The target was a DUF4139 domain-containing protein from Chloroflexota.

Target sequence: MGDKRRIHYGYKIEIENLRDTPQTIFVRDHIPVPRDEQIKVKLEASEPKPSEQSNLNQLEWKMTINANSKQTIKYEFSVEHPRVMDVVGLP

Starting binder sequence: MKILKAEIDEEGSAIFELSNGLKVKISSNKLAKEIRLKENPDDPSSSIEIEIIPADGSPPYKHYI

This is the structural model for those sequences.
């Protein structure tokens, strides 16, 4: 793998419902869209798994958070590109 | 929905409270320098755009809730 560089990103989203009633929400995020065919972007892990991942790398989690309760989303993705390429616009 | 409070903690996590009673903490493997928040003016009940600017000079990233 000497001609490629791979960068790993990890995020954790903790959401606490401070109300006495359940709430259903949509959490939306995105991972980079490659602007060059030599750039590879991959969702490596997600817990919970997204409800949807679009062609534009938009991620969506539909969640119900019980009263006075907390939910956590943890996900990771990677970006692989040629080492000689100067990639901009990454997180 | 409105953002009531936003801050960055000692570990670089973004923490904010929303008018619907949600408290959100976003953490990453990169420390945050700045948080920018943008309400969705066309649909205030659906999402808030959160832009986190990493301290290491990496490009900003966005989350929606």
């Amino acid at each position: 793998m000497g001609d490629k560089r791979r960068i790993h990103y990890g995020y954790k989203i903790e959401i606490e419902n401070l109300r006495d009633t359940p709430q259903t929400i949509f959490v939306r995020d995105h991972i980079p869209v490659p602007r060059d065919e030599q750039i590879k972007v991959k969702l490596e892990a997600s817990e919970p798994k997204p409800s949807e991942q679009s062609n534009l790398n938009q991620l969506e989690w539909k969640m119900t958070i019980n009263a006075n309760s907390k939910q956590t989303i943890k996900y990771e993705f990677s970006v692989e590109h040629p080492r000689v390429m100067d990639v901009v616009g990454l997180p | 929905m409105k953002i009531l409070k936003a801050e960055i903690d000692e570990e670089g996590s973004a923490i904010f409270e929303l008018s619907n009673g949600l408290k959100v903490k976003i953490s990453s493997n990169k420390l945050a320098k700045e948080i920018r928040l943008k309400e969705n003016p066309d649909d205030p009940s659906s999402s808030i755009e959160i832009e986190i600017i990493p301290a290491d000079g990496s490009p900003p990233y966005k989350h929606y809730i």

All structures and binding outcomes described here were predicted by computation, not measured.

The first candidate, Lys38Val, was predicted to be binding-neutral. Position 38 lay in strand 4 of the binder, where neither lysine nor valine kept up contact with the target. The starting design remained the parent sequence.

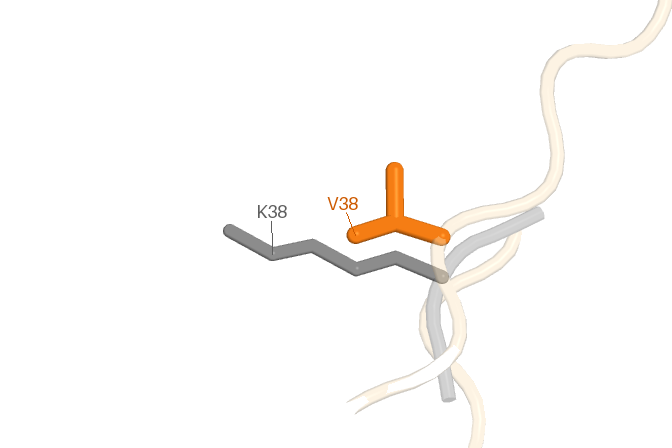
Lys38Val, with the old side chain gray and the new one orange; target residues, blue in close-ups, were too distant to appear. Only one of the repeated predictions is pictured each time, with dashes for its possible hydrogen bonds; only those that persist from model to model count as bonds in the text.

Against the parent sequence, Ser27Thr tied on predicted affinity and was not kept. In binder strand 3, both residues hydrogen-bonded backbone to backbone with target Lys12. Threonine also packed against that lysine, without evident benefit.

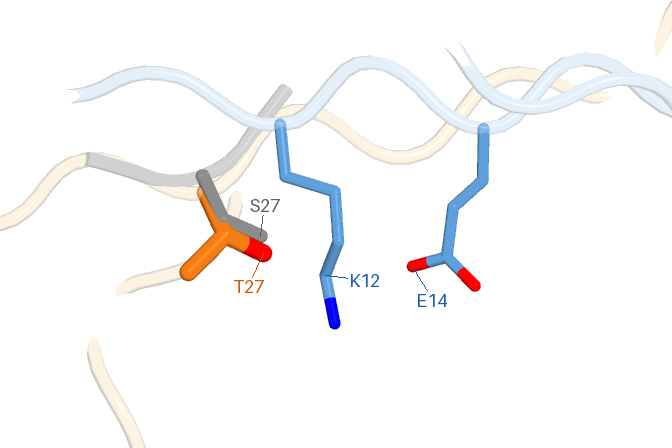
Ser27Thr beside target Lys12 and Glu14.

Asn20Ser and Tyr61Glu were evaluated together, and their computed effect on binding was neutral. The binder loop at position 20 kept its backbone hydrogen bonds to target Arg19 and Gln23. In strand 6, glutamate lay against target Tyr11 and Pro91 as tyrosine had, while binder Leu22 gained contact with target Gln23. Neither substitution was retained.

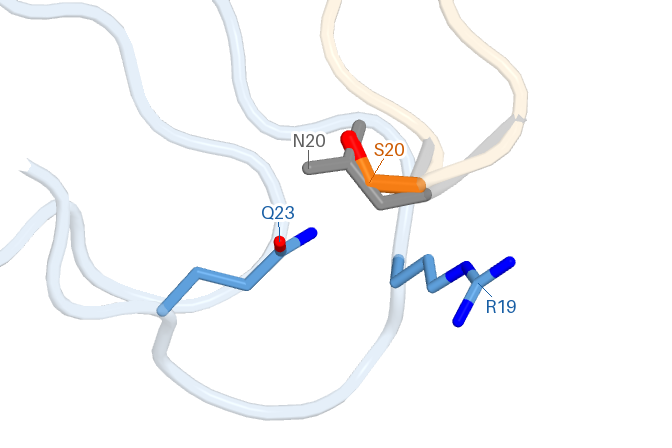
Asn20Ser beside target Arg19 and Gln23.

The modelled binding of Lys30Ala was judged equivalent to that of the parent sequence, which stayed in place. Shortening this loop residue removed its packing against target Tyr9, suggesting that the contact contributed little.

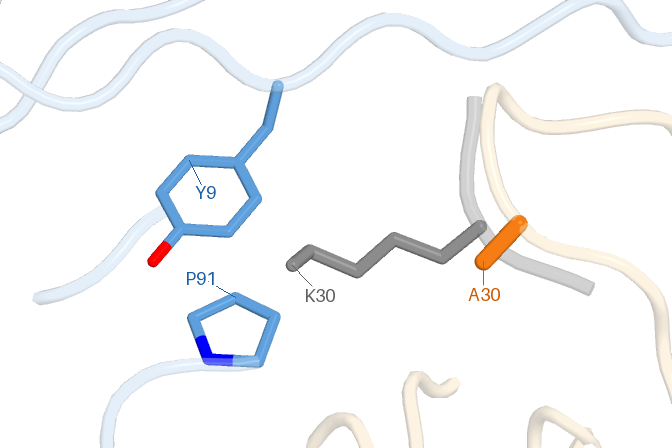
Lys30Ala with target Tyr9 and Pro91.

Once Asn29Ile was introduced, the design became a weaker binder in the prediction. The loop asparagine had hydrogen-bonded to the backbone of target His8 and paired its own backbone with target Gly10. Isoleucine, whose side chain cannot form hydrogen bonds, lost these interactions and rested against target Tyr9. Nonpolar contact apparently could not replace the polar anchoring, and the substitution was dropped.

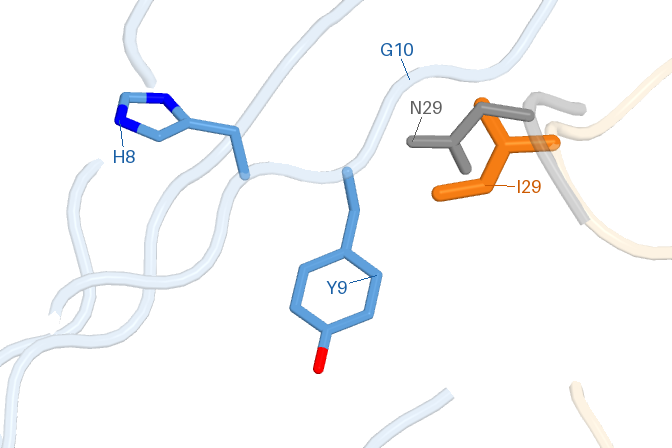
Asn29Ile alongside target His8, Tyr9 and Gly10.

With Tyr61Gln, predicted binding improved over the parent sequence. Glutamine gave up the tyrosine's contact with target Pro91, stayed against target Tyr11, and added hydrogen bonds to the target's Tyr75 and His30 backbone. Elsewhere, binder Asn29 gained packing with target Tyr9 and a hydrogen bond to the target Gly10 backbone, and binder Tyr64 met target His30.

An amide can both donate and accept hydrogen bonds, whereas a carboxylate only accepts them. That may explain why the similarly sized glutamate, tried alongside Asn20Ser, had brought no gain. Tyr61Gln entered the parent sequence.

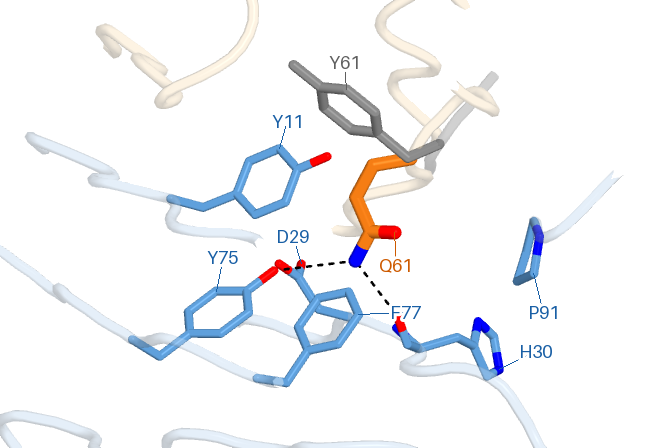
Tyr61Gln among target Tyr11, Asp29, His30, Tyr75, Phe77 and Pro91.

Ile65Asn was a large loss for predicted binding and was discarded. The terminal isoleucine of strand 6 had packed against target Val27. Asparagine found no lasting contact, and the binder adopted a different pose. This hydrophobic contact may therefore have helped hold the strand in position.

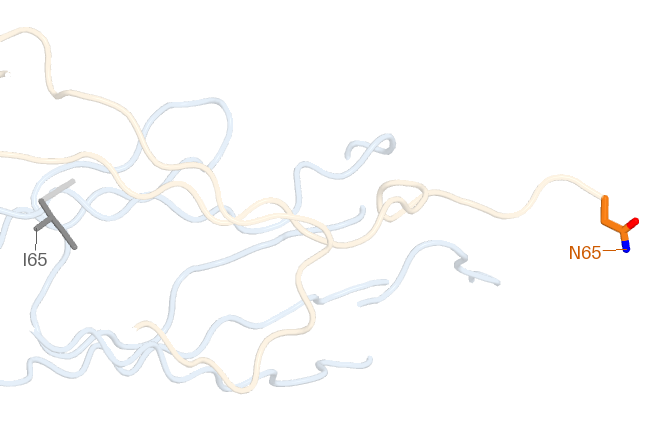
Ile65Asn, with the old binder superimposed on the new pose and no target residue near enough to show.

The candidate combining Leu22Lys and Gln61Leu lost heavily to the parent sequence on predicted affinity. It could not be placed reliably on the target, so its contacts were unknown. In the parent sequence, Leu22 of strand 3 lay against target Ile15, Asn17 and Ile25, a largely nonpolar patch likely to disfavor a charge. A leucine side chain at position 61, meanwhile, could not reproduce the glutamine's hydrogen bonds. Either substitution or both could have been responsible, and neither was kept.

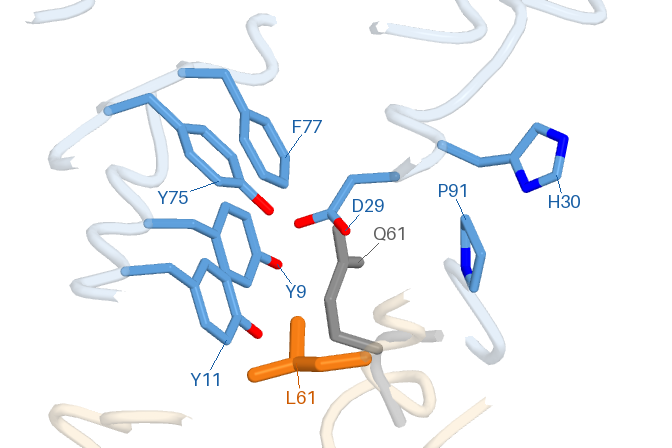
Gln61Leu, with the candidate superimposed on the earlier pose, among target residues including Tyr11, His30 and Tyr75.

For Lys25Pro, the computed effect on binding was strongly unfavorable, and no dependable bound arrangement emerged. The lysine, in the middle of strand 3, had packed against target Glu14 and paired with its backbone. Proline lacks an amide hydrogen and restricts the main chain, so it probably disrupted the pairing between binder and target strands. The parent sequence was unchanged.

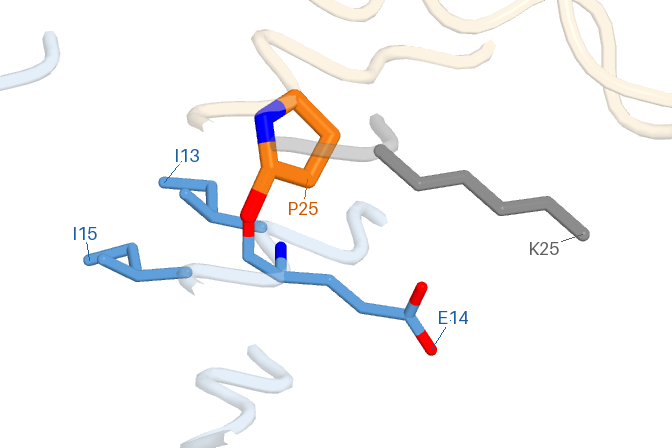
Lys25Pro opposite target Ile13, Glu14 and Ile15.

Lys23Arg and Ile26Glu were tried together, and modelled binding was judged worse. In strand 3, arginine preserved the backbone pairing with target Glu16 and the packing against target Leu18, and added a salt bridge to that glutamate. Binder Glu26 still lay against target Ile13, while binder Gln61 lost its hydrogen bond to target Tyr75. Replacing isoleucine with a carboxylate beside a hydrophobic partner was a plausible cost, although neither substitution was tested alone. Both were set aside.

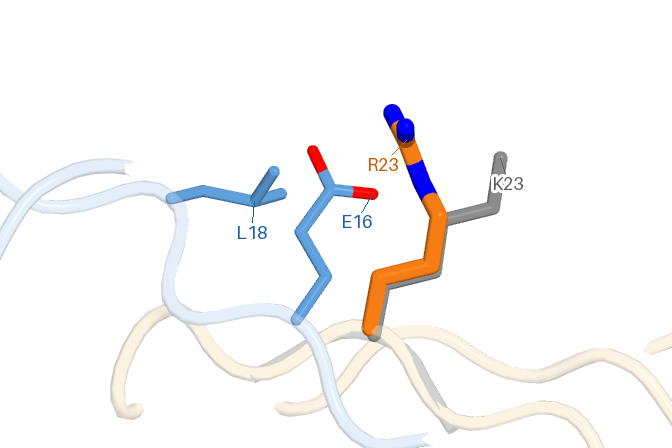
Lys23Arg beside target Glu16 and Leu18.

Once Lys62Tyr was introduced, the design was expected to bind neither more tightly nor more weakly. The strand 6 lysine had only grazed target Arg28, Asp29 and His30, whereas tyrosine packed against the histidine. Binder Tyr64 lost its own contact with that residue, and binder Gln61 its bond to target Tyr75, so gains and losses may have cancelled. The substitution was not adopted.

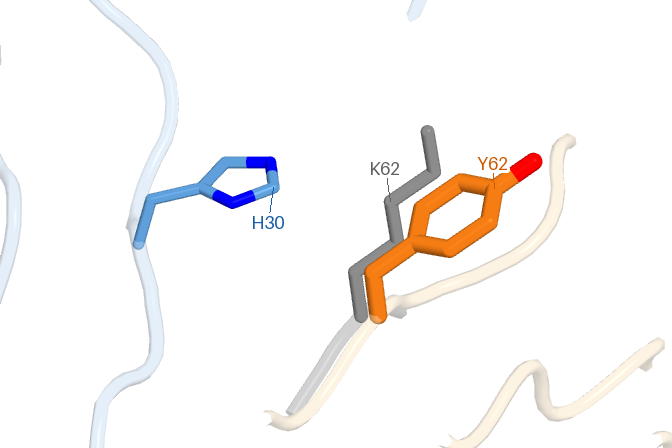
Lys62Tyr next to target His30.

With Lys62Arg, predicted binding held steady, and the parent sequence again stood. Arginine conserved both the positive charge and the marginal contact with target Arg28, Asp29 and His30.

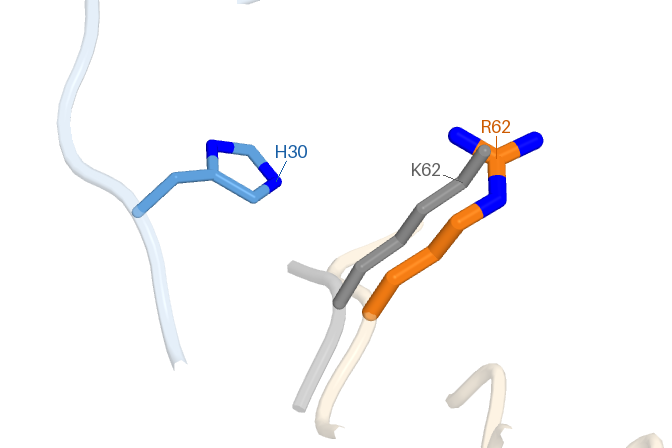
Lys62Arg next to target His30.

The pairing of Asn20Gln with Lys23Arg was computed to be binding-neutral and was not carried forward. Both positions kept their contacts, this time without a salt bridge. Binder Ser58 and Lys62 gained packing against target Tyr9 and His30, respectively, while binder Ser19 lost its bond to target Arg19 and binder Leu22 lost contact with target Ile15 and Asn17. The tolerance of arginine here pointed to Ile26Glu as the earlier liability, without proving it.

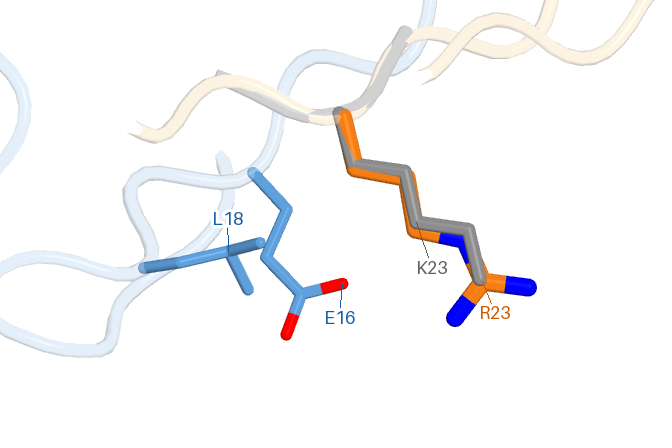
Lys23Arg, from the candidate also carrying Asn20Gln, with target Glu16 and Leu18.

Against the parent sequence, the candidate bearing Leu31Ala and Ile52Phe won on predicted affinity. Loop position 31 had no persistent target contact before or after. In strand 5, phenylalanine reached target Tyr11, which isoleucine had not engaged. Binder Ser28 gained a hydrogen bond to the target Gly10 backbone and binder Pro59 met target Tyr9, although binder Tyr64 lost contact with target His30. Aromatic packing offered a reasonable explanation, but the effects of the substitutions were not separated. Both joined the parent sequence.

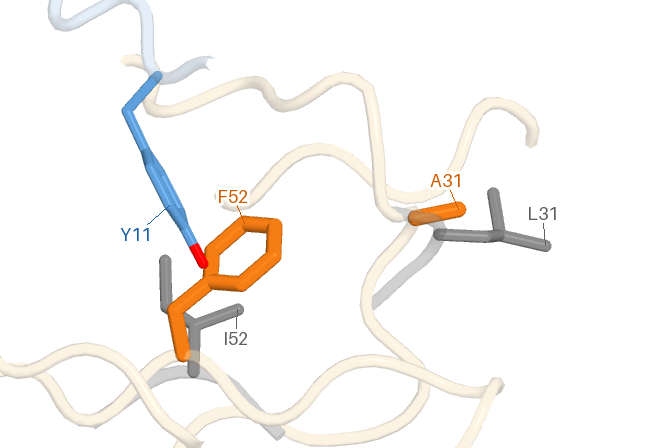
Ile52Phe and Leu31Ala, shown with target Tyr11.

Phe16Leu was evaluated next, and the prediction for binding was favorable. Neither residue at this strand 2 position steadily touched the target, and the only change at the interface was that binder Lys23 stopped packing against target Leu18. The contacts did not explain the gain. The substitution was carried into the parent sequence.

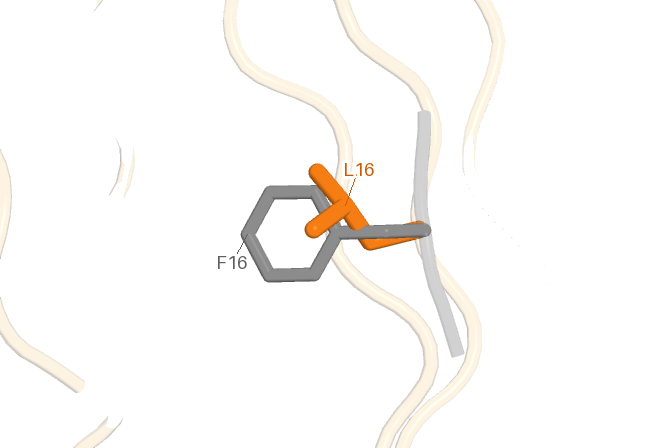
Phe16Leu, with no target residue near enough to show.

The modelled binding of Ser27Glu was judged equivalent to that of the parent sequence, and serine was retained. Like threonine before it, glutamate kept the backbone pairing with target Lys12 and added packing against it. No salt bridge appeared despite the opposite charges, and the position seemed to act mainly through its backbone.

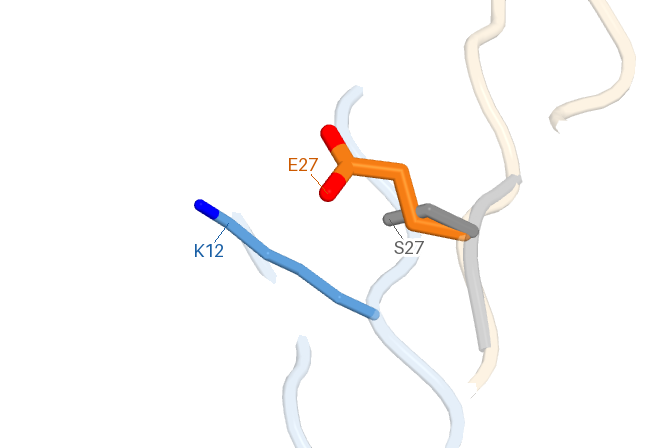
Ser27Glu beside target Lys12.

The best design overall carried Phe16Leu, Leu31Ala, Ile52Phe and Tyr61Gln. It was predicted to bind far better than the starting design, and its interface was modelled with confidence.

Final binder sequence: MKILKAEIDEEGSAILELSNGLKVKISSNKAAKEIRLKENPDDPSSSIEIEFIPADGSPPQKHYI

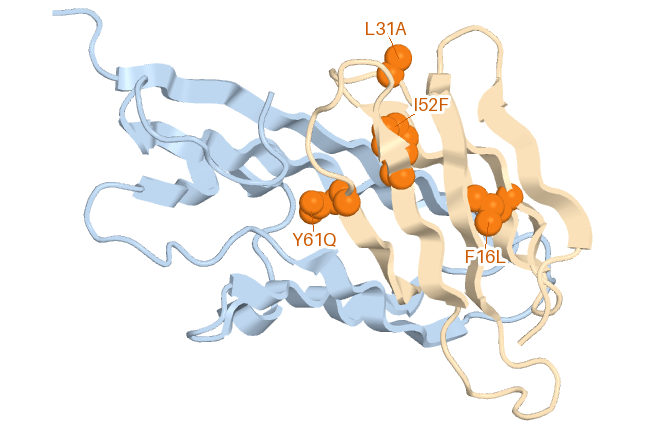
The final complex, with the target pale blue, the binder pale orange and the side chains that differ from the start as orange spheres.

The predictions favored a binder that paired its backbone with the target's. Binder residues 21 to 29 ran along the target from Leu18 to Gly10, and binder Tyr64 paired with target Arg28. Nonpolar side chains accompanied this pairing: binder Leu22, Val24 and Ile26 covered the patch formed by target Ile13, Ile15 and Ile25, and binder Ile65 met target Val27. Amides able to bond to the target backbone were preferred at binder positions 29 and 61. Around target Tyr11, the favored arrangement combined binder Gln61, His63 (also bonded to target Asp29) and an aromatic Phe52, the last tested only together with Ala31. Leucine was preferred to phenylalanine at binder position 16, away from the interface.

Binder positions 20, 23, 27, 30, 38 and 62 each tolerated some change without predicted benefit. The predictions argued against proline within the paired strand, a hydrophobic replacement for binder Asn29 and a polar replacement for binder Ile65. Less certainly, because the evidence came from paired substitutions, they also disfavored charges at binder positions 22 and 26 and leucine at position 61.